Biochemist: The target is acyl carrier protein from Pseudomonas: MNLAPNFPEDLAMQQLLQLLHEEIGLPEHKTLRLETAINLDLDCDGAEANQLMEALEQGFAVDLNDYDAYRYFQPPVFDVFLKNRAKGRGDKLPLTIGMLYLAIKAQRWDTQTLENL

The starting antibody Fv, numbered sequentially along each chain, is: VH: EVQLQESGPSLVKPSQTLSLTCSVTGDSNTSKKLSWIRKFPGNKLEYMGYIHGERDTYYHPSLKSRISITRDTSKNQYYLQLNSVTTEDTATYYCARRPGEYWGQGTSVTVSS VL: DIVLTQSPATLSVTPGDSVSLSCRASQSINFFLHWYQQKSHESPRLLIKYRRILESGIPSRFSGSGSGTDFTLSINSVETEDFGMYFCQQSVQSPYTFGGGTKLEIK

Predicted starting complex, target first:
Amino acid sequence: MNLAPNFPEDLAMQQLLQLLHEEIGLPEHKTLRLETAINLDLDCDGAEANQLMEALEQGFAVDLNDYDAYRYFQPPVFDVFLKNRAKGRGDKLPLTIGMLYLAIKAQRWDTQTLENL
Amino acid sequence: EVQLQESGPSLVKPSQTLSLTCSVTGDSNTSKKLSWIRKFPGNKLEYMGYIHGERDTYYHPSLKSRISITRDTSKNQYYLQLNSVTTEDTATYYCARRPGEYWGQGTSVTVSS
Amino acid sequence: DIVLTQSPATLSVTPGDSVSLSCRASQSINFFLHWYQQKSHESPRLLIKYRRILESGIPSRFSGSGSGTDFTLSINSVETEDFGMYFCQQSVQSPYTFGGGTKLEIK
């Protein structure tokens, strides 16, 4: 895979890219950018994202109390039917590689900060 | 429910090509990671390789010169081809799929004259 | 290549005992360590991913710990269905490798 020149070269980014590669697959022939959205550009769905975010929390020790998956992914059909109607009625917001990296560095997901990069 | 089933010959002669098929049912979402793992006599496991979506592939370096992992999305089937086998390729071969961690039942292959 | 050394090779226990299985990596693998179980005549089953995340459907008596090079799979109060082979596997770099396994057997 090819990385845009502005990617951090530290261990955290290397491990994040390895985690992304393992959980959602990274395309060999696309240039990845910090603005690349895993949900919009890489076909990561809600089930794959749940596993990825669990690994982010446990492996990188990121506090996910402020993380709301429904901002980025459609809820399961069962949840939509019963109690957890989708919060977004339009397009989902991008969940970017840059957001994931900054959450790792901060050890915390802060939705307002991450969505205003 | 997702189900995986390996199929192929149970006996292959040395120097021949081993060809196995993994058939996937119960899932219309076909761009996931499918791996081949084998278990040797003596309970040693080897991660042989995978194909992930758009022919992103990984092969164990010791196998790279003789292994091929491919798929046919119209049939929801995945294929393992191992050329120039020896008796050391005698093993049980498994296919496994992520996410959700589904495994086939395994197929026993003996390489013998 | 990253070598994963599992110990002991065989562990004999009585149901109800609590046990720990060791996996040691030849170099740091951070948290990219996974545990599999394989019972006789069955396919491998993922128990724990990324050091300590329990896979869906795995009983809570299983847990994982460790970091870097030293990892432990713990089973609190072993049940009769727990006997079989246990393997660790690293996914930090190619070639992806398994440990040699620990056999958990009835005493």
């Amino acid at each position: 895979m090819n990385l845009a020149p502005n990617f951090p070269e530290d261990l955290a980014m290397q491990q994040l890219l390895q985690l992304l590669h393992e959980e959602i697959g990274l395309p060999e022939h696309k240039t990845l950018r910090l603005e690349t959205a895993i949900n919009l550009d890489l076909d990561c769905d809600g089930a794959e994202a749940n596993q990825l975010m669990e690994a982010l929390e446990q492996g990188f020790a990121v506090d996910l109390n402020d993380y709301d998956a429904y901002r980025y992914f459609q809820p399961p059909v069962f949840d939509v039917f019963l109690k957890n109607r989708a919060k977004g009625r339009g397009d989902k917001l991008p969940l970017t590689i840059g957001m994931l990296y900054l959450a790792i560095k901060a050890q915390r997901w802060d939705t307002q900060t991450l969505e205003n990069l | 429910e997702v189900q995986l089933q390996e199929s192929g010959p149970s006996l292959v002669k040395p120097s021949q090509t081993l060809s196995l098929t993994c058939s996937v049912t119960g899932d219309s979402n076909t761009s996931k990671k499918l791996s081949w793992i084998r278990k040797f006599p003596g309970n040693k496991l080897e991660y042989m390789g995978y194909i992930h979506g758009e022919r992103d592939t990984y092969y164990h370096p010791s196998l790279k010169s003789r292994i091929s992992i491919t798929r046919d999305t119209s049939k929801n089937q995945y294929y393992l081809q191992l050329n120039s086998v020896t008796t050391e390729d005698t093993a049980t071969y498994y296919c496994a799929r992520r996410p959700g961690e589904y495994w086939g039942q395994g197929t026993s292959v003996t390489v013998s004259s | 290549d990253i070598v994963l050394t599992q110990s002991p090779a065989t562990l004999s226990v009585t149901p109800g005992d609590s046990v720990s299985l060791s996996c040691r990596a030849s170099q740091s693998i951070n948290f990219f360590l996974h545990w599999y179980q394989q019972k006789s005549h069955e396919s491998p089953r993922l128990l724990i991913k990324y050091r300590r995340i329990l896979e869906s459907g795995i009983p809570s008596r299983f847990s994982g710990s460790g970091s870097g090079t030293d990892f432990t799979l713990s089973i609190n109060s072993v049940e009769t269905e727990d006997f079989g082979m246990y393997f660790c596997q690293q996914s930090v770099q190619s070639p992806y490798t398994f440990g040699g396994g620990t056999k958990l057997e009835i005493k």

Structural biologist: Every structure and binding outcome here is computed, and none is measured.

Biochemist: Will the target be bound less tightly after L:Phe31→Thr?

Structural biologist: Yes, far less tightly, by prediction. This CDR-L1 ring rests on target Gly59 and Phe60. Small, polar threonine probably cannot cover that patch, and no reliable complex emerges.

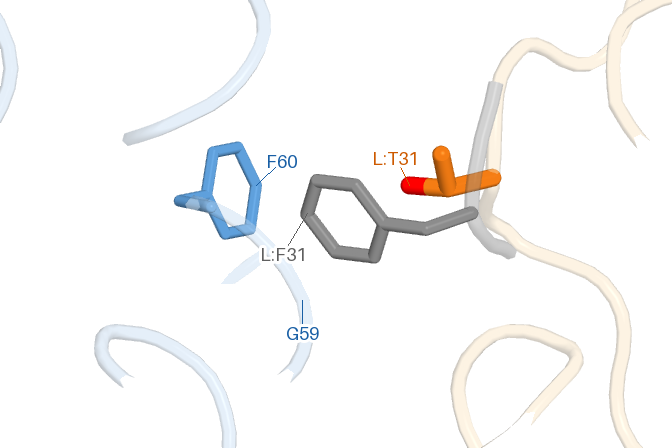
L:Phe31→Thr beside target Gly59 and Phe60, with the old side chain gray, the new orange and target residues blue. Only one of the repeated predictions is pictured each time, with dashes for its possible hydrogen bonds; the description keeps to bonds found in a majority of the models.

Biochemist: Where does H:Pro99→Leu with L:Lys49→Gly and L:Ile53→Ser stand against the current lead?

Structural biologist: Far behind in predicted binding. H:Pro99 only grazes the target, but L:Lys49 pairs with target Glu54, and L:Ile53 lies against Glu54, Ala55 and Gln58. The mutant has no dependable pose, and the mutations' effects cannot be separated.

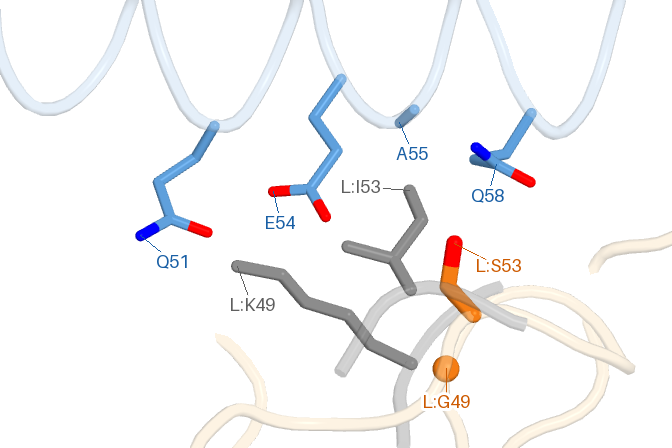
L:Ile53→Ser and L:Lys49→Gly near target Gln51, Glu54, Ala55 and Gln58.

Biochemist: Would H:His52→Ser with L:Ile53→Thr and L:Ser91→Thr bind less well?

Structural biologist: Yes, much less well in the model. H:Ser52 gives up histidine's packing on target Ile24 and Gly25, L:Thr53 reaches only Glu54, and L:Thr91 touches Glu22 without serine's hydrogen bond. New bonds from L:Tyr96 apparently cannot compensate.

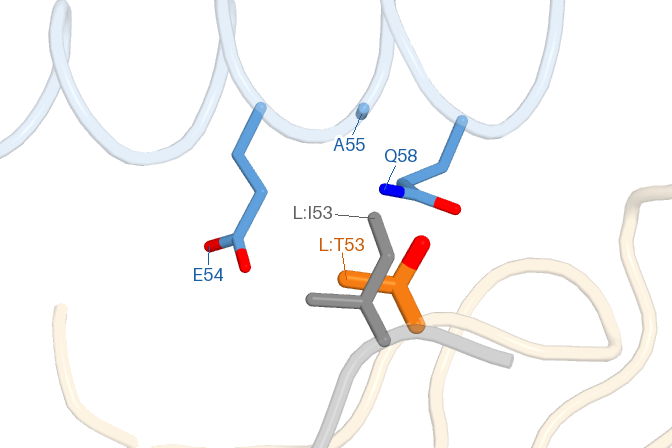
L:Ile53→Thr beside target Glu54, Ala55 and Gln58.

Biochemist: Would L:Tyr50→Lys lose grip on the target?

Structural biologist: Yes, its predicted grip loosens greatly. This CDR-L2 tyrosine packs against target Leu19 and Ala55 while hydrogen-bonding Glu22 and Glu23. Lysine forms salt bridges to both glutamates, but H:Arg98 loses its bridge to Glu22. Charge seems a poor substitute for the ring and hydroxyl.

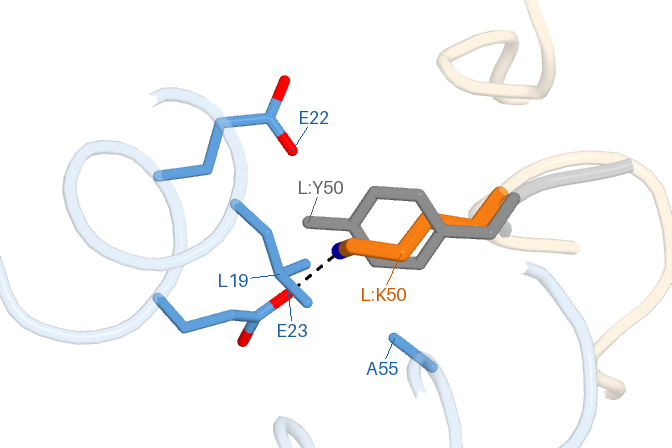
L:Tyr50→Lys among target Leu19, Glu22, Glu23 and Ala55.

Biochemist: Is binding weaker after H:His52→Ser, L:Phe32→Leu and L:Ile53→Val?

Structural biologist: Yes, far weaker, as modelled. L:Phe32 covers target Gln15, Gln18 and Leu19 along a helix. All three mutations shrink contacting side chains, which may explain why no convincing pose remains.

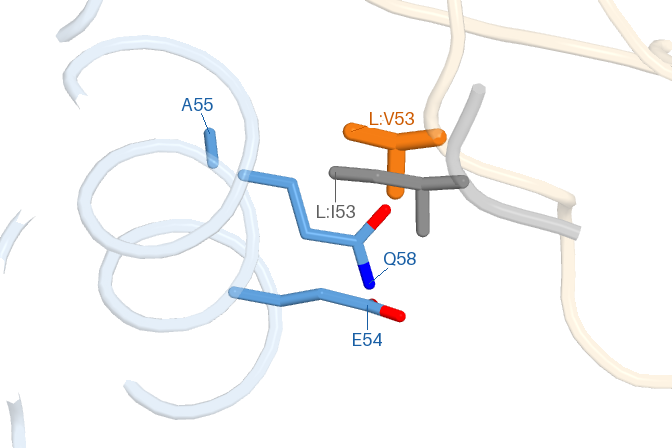
L:Ile53→Val near target Glu54, Ala55 and Gln58.

Biochemist: Where does L:Lys49→Leu stand?

Structural biologist: About level in predicted binding, so the lead is unchanged. This framework position trades a salt bridge with target Glu54 for packing on Gln51, suggesting the charge is dispensable.

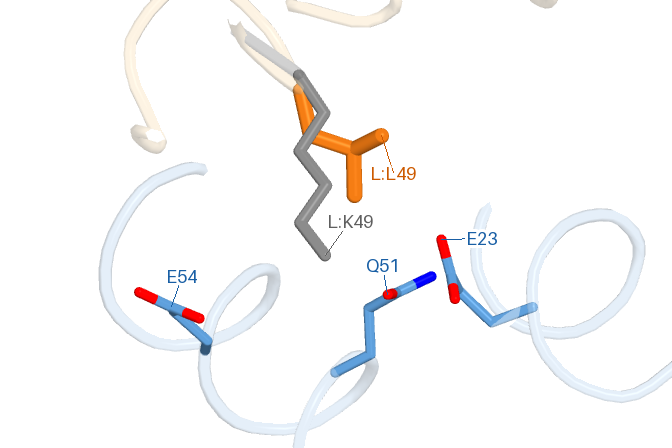
L:Lys49→Leu near target Glu23, Gln51 and Glu54.

Biochemist: Would H:Lys33→Asp with H:Arg98→Lys and L:Lys49→Tyr bind less well?

Structural biologist: Yes, predicted binding is much poorer, with no trustworthy pose. H:Arg98 in CDR-H3 bridges target Glu22 and Glu23, and H:Lys33 skims Glu22. Aspartate may repel that acidic pair and lysine may span it poorly, but neither is tested alone.

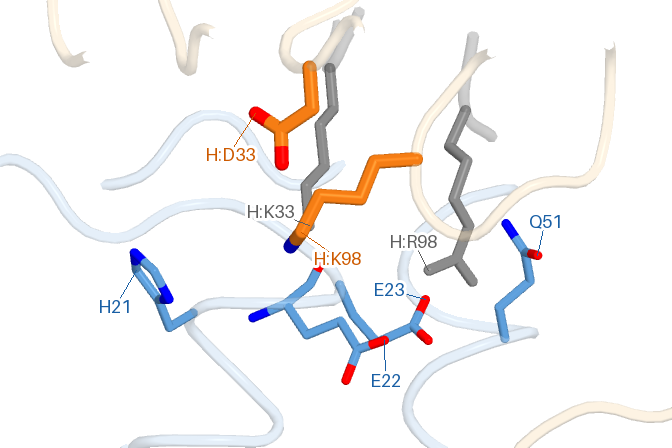
H:Arg98→Lys and H:Lys33→Asp, overlaid on the lead's pose, near target His21, Glu22, Glu23 and Gln51.

Biochemist: Would grip suffer with H:Lys32→Arg, H:His52→Asn and L:Asn30→Tyr?

Structural biologist: No, the modelled grip tightens, and this becomes the current lead. L:Tyr30 drops asparagine's hydrogen bond to target Gln15 but packs on both Gln15 and Leu11. H:Arg32 keeps the Asp45 salt bridge without the one to Glu48, and H:Asn52 only brushes Ile24 and Gly25. The added aromatic surface could help, though credit belongs to the trio.

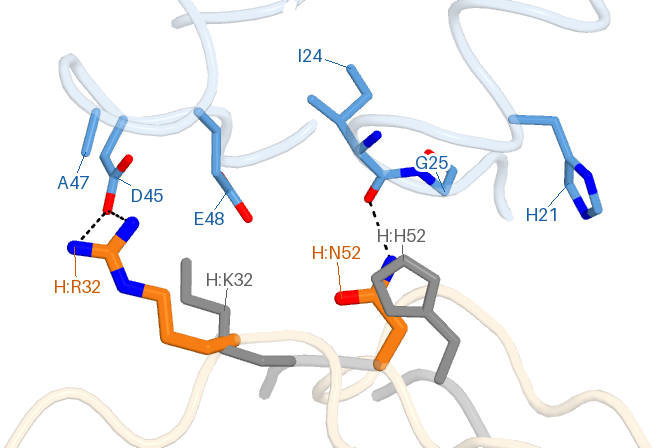
H:Lys32→Arg and H:His52→Asn near target His21, Ile24, Gly25, Asp45, Ala47 and Glu48.

Biochemist: Is the target held less tightly after L:Phe32→Leu alone?

Structural biologist: Yes, far less tightly, by prediction. Leucine keeps target Gln18 but loses Gln15 and Leu19, and light-chain hydrogen bonds to Gln18 and Gln58 disappear. Despite new heavy-chain contacts, the helix seems to need the broad ring.

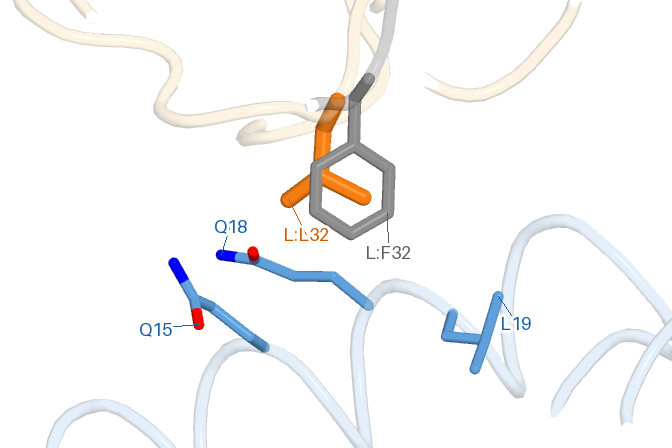
L:Phe32→Leu beside target Gln15, Gln18 and Leu19.

Biochemist: Where does H:Lys33→Arg fall against the current lead?

Structural biologist: Ahead in predicted binding, so it takes over. In CDR-H1, lysine hydrogen-bonds the backbone of target Glu22. Arginine packs on Glu22, forms a salt bridge with it and hydrogen-bonds His21, plausibly because its wide guanidinium group can serve both neighbours. H:Asp56 also gains contacts with Glu28.

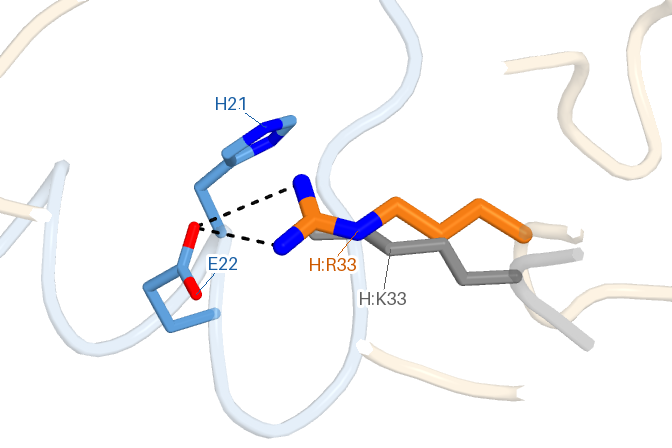
H:Lys33→Arg beside target His21 and Glu22, with the old binder overlaid on the new pose.

Biochemist: Would H:Glu54→Leu bind less well?

Structural biologist: Yes, less well in the model. This CDR-H2 glutamate hardly reaches target Lys30, whereas leucine packs on Pro27. However, H:Arg32 loses its hold on Ile24 and the Asp43 backbone while gaining a bridge to Asp45, so the cost may be indirect.

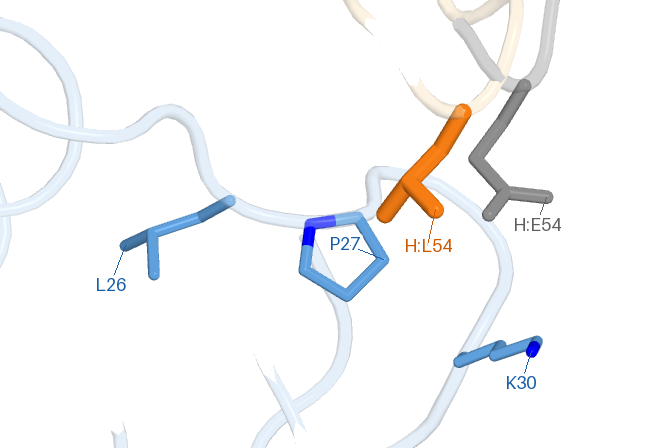
H:Glu54→Leu near target Leu26, Pro27 and Lys30.

Biochemist: Would L:Phe31→Leu with L:Phe32→Met and L:Tyr96→Phe lose grip?

Structural biologist: Yes, the computed grip is far looser, with no settled pose. Both CDR-L1 phenylalanine rings go, along with the CDR-L3 hydroxyl that bonds to target Gln18 and Glu22. Any of these losses could contribute.

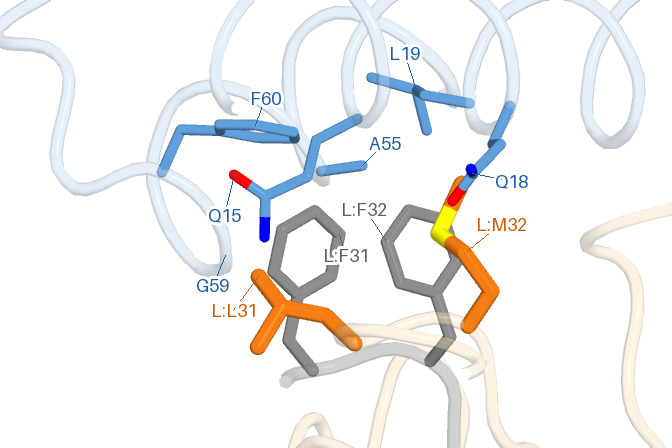
L:Phe32→Met and L:Phe31→Leu near target Gln15, Gln18, Leu19, Ala55, Gly59 and Phe60.

Biochemist: Is binding weaker after L:Tyr50→Glu?

Structural biologist: Yes, it is expected to be much weaker, and no credible complex forms. The ring against target Leu19 and Ala55 is gone, and an acid beside Glu22 and Glu23 probably adds repulsion. Neither charge replaces this tyrosine.

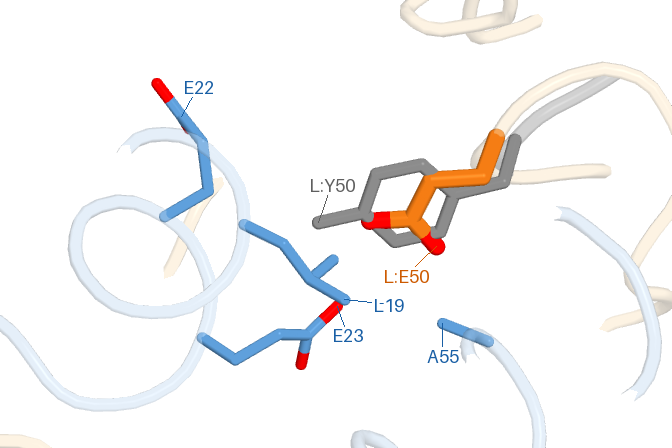
L:Tyr50→Glu among target Leu19, Glu22, Glu23 and Ala55.

Biochemist: Where does H:Asn52→Asp with L:Phe31→Leu and L:Tyr96→Lys stand?

Structural biologist: Behind the current lead, by prediction. Position H:52 stays marginal, and L:Leu31 still meets target Gly59 and Phe60. L:Lys96 makes a salt bridge with Glu22 but gives up tyrosine's packing there and its bond to Gln18. No single cause stands out.

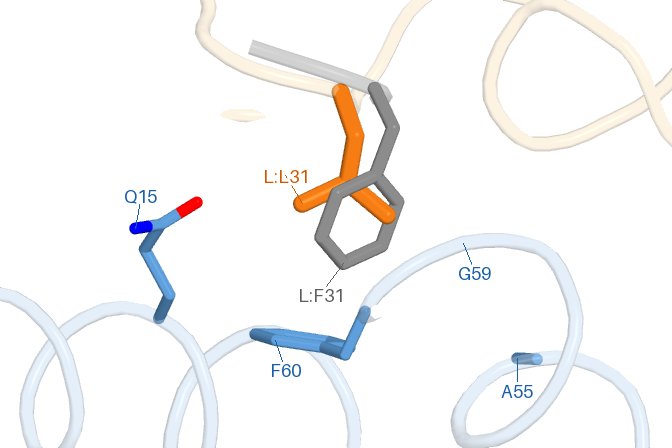
L:Phe31→Leu near target Gln15, Ala55, Gly59 and Phe60.

Biochemist: Would L:Phe31→Leu by itself bind less well?

Structural biologist: Yes, far less well as modelled, a larger drop than with its previous two companions. Leucine still touches target Gly59 and Phe60, but hydrogen bonds to His21, His29 and Gln58 vanish elsewhere. Perhaps the ring sets how the whole Fv sits, which would also fit the threonine result.

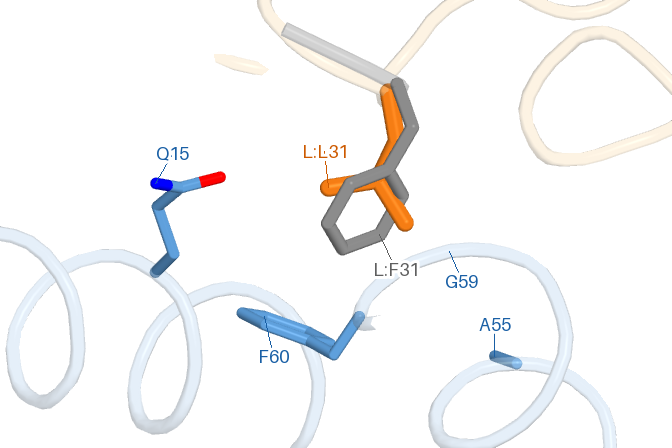
L:Phe31→Leu as a single mutation, near target Gln15, Ala55, Gly59 and Phe60.

Biochemist: Would H:Tyr50→Trp with H:Pro99→Ser and L:Arg51→Asp lose grip?

Structural biologist: Yes, its predicted grip loosens. H:Trp50 packs on target His21 as tyrosine does, and H:Ser99 adds hydrogen bonds to Glu22. But L:Asp51 lacks arginine's bond to the Gln58 backbone, and L:Arg52 releases that residue's side chain, which may outweigh the gain.

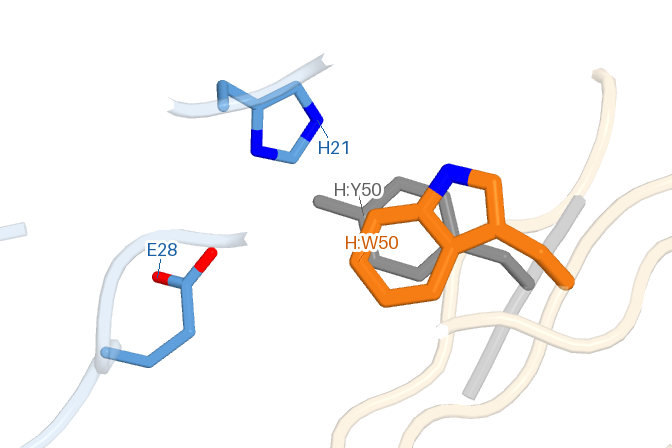
H:Tyr50→Trp near target His21 and Glu28.

Biochemist: Is the target bound less tightly after H:Ser31→Lys, L:Phe32→Leu and L:Tyr96→Phe?

Structural biologist: Yes, far less tightly in the prediction, which finds no reliable pose. H:Ser31 has no lasting target contact to lose. L:Phe32→Leu is costly even alone, and L:Phe96 cannot hydrogen-bond target Gln18 or Glu22.

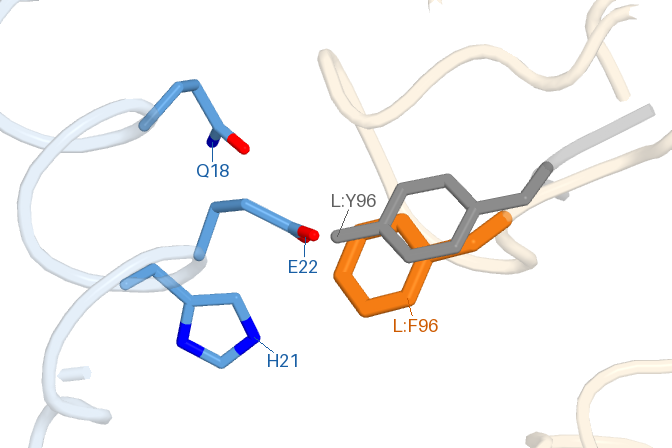
L:Tyr96→Phe beside target Gln18, His21 and Glu22.

Biochemist: Where does H:Ser31→Glu with L:Phe32→Asn and L:Tyr50→Met stand?

Structural biologist: Far behind in computed binding, without a dependable pose. Both rings flanking target Leu19 disappear, as does the hydroxyl bond to Glu23. That fits the single mutants at these light-chain positions, though the glutamate's share is unknown.

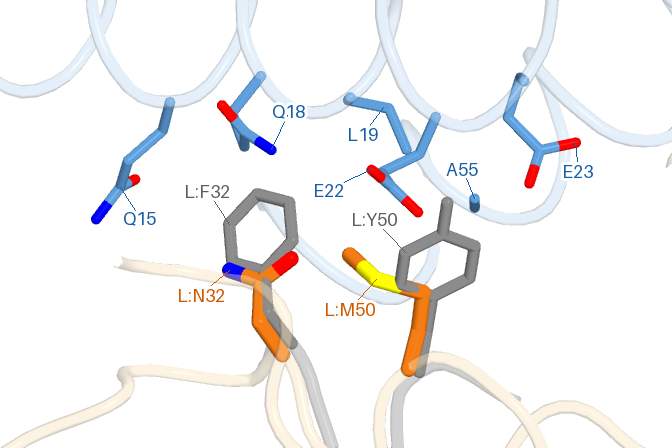
L:Tyr50→Met and L:Phe32→Asn, overlaid on the lead's pose, near target Gln15, Gln18, Leu19, Glu22, Glu23 and Ala55.

Biochemist: Which design is best overall?

Structural biologist: The one carrying H:Lys32→Arg, H:Lys33→Arg, H:His52→Asn and L:Asn30→Tyr. It is predicted to bind far better than the start, with a confidently modelled interface. Its sequence is: VH: EVQLQESGPSLVKPSQTLSLTCSVTGDSNTSRRLSWIRKFPGNKLEYMGYINGERDTYYHPSLKSRISITRDTSKNQYYLQLNSVTTEDTATYYCARRPGEYWGQGTSVTVSS VL: DIVLTQSPATLSVTPGDSVSLSCRASQSIYFFLHWYQQKSHESPRLLIKYRRILESGIPSRFSGSGSGTDFTLSINSVETEDFGMYFCQQSVQSPYTFGGGTKLEIK

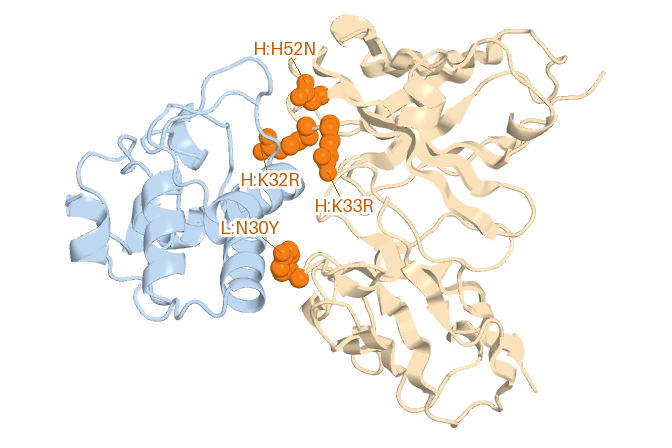
The final complex, with the target pale blue, the binder pale orange and side chains differing from the start as orange spheres.

Biochemist: What does this target want from a binder?

Structural biologist: The predictions favor aromatic rings against its helices: L:Phe31 on target Gly59 and Phe60, L:Phe32 on Gln15, Gln18 and Leu19, and L:Tyr50 on Leu19, Glu23 and Ala55. They also favor arginine at H:33, engaging target His21 and Glu22.

With evidence only from combined mutations, they support H:Arg32 and H:Arg98 at target Glu48 and Glu23, L:Tyr96's hydroxyl at Gln18 and Glu22, L:Tyr30 on Leu11, and L:Ile53 and L:Arg51 around Gln58. Position L:49 tolerates lysine or leucine.

They disfavor smaller side chains at L:31 and L:32, either charge at L:50, and leucine at H:54. A new salt bridge or packing contact seems worth little if it unsettles the contacts around it.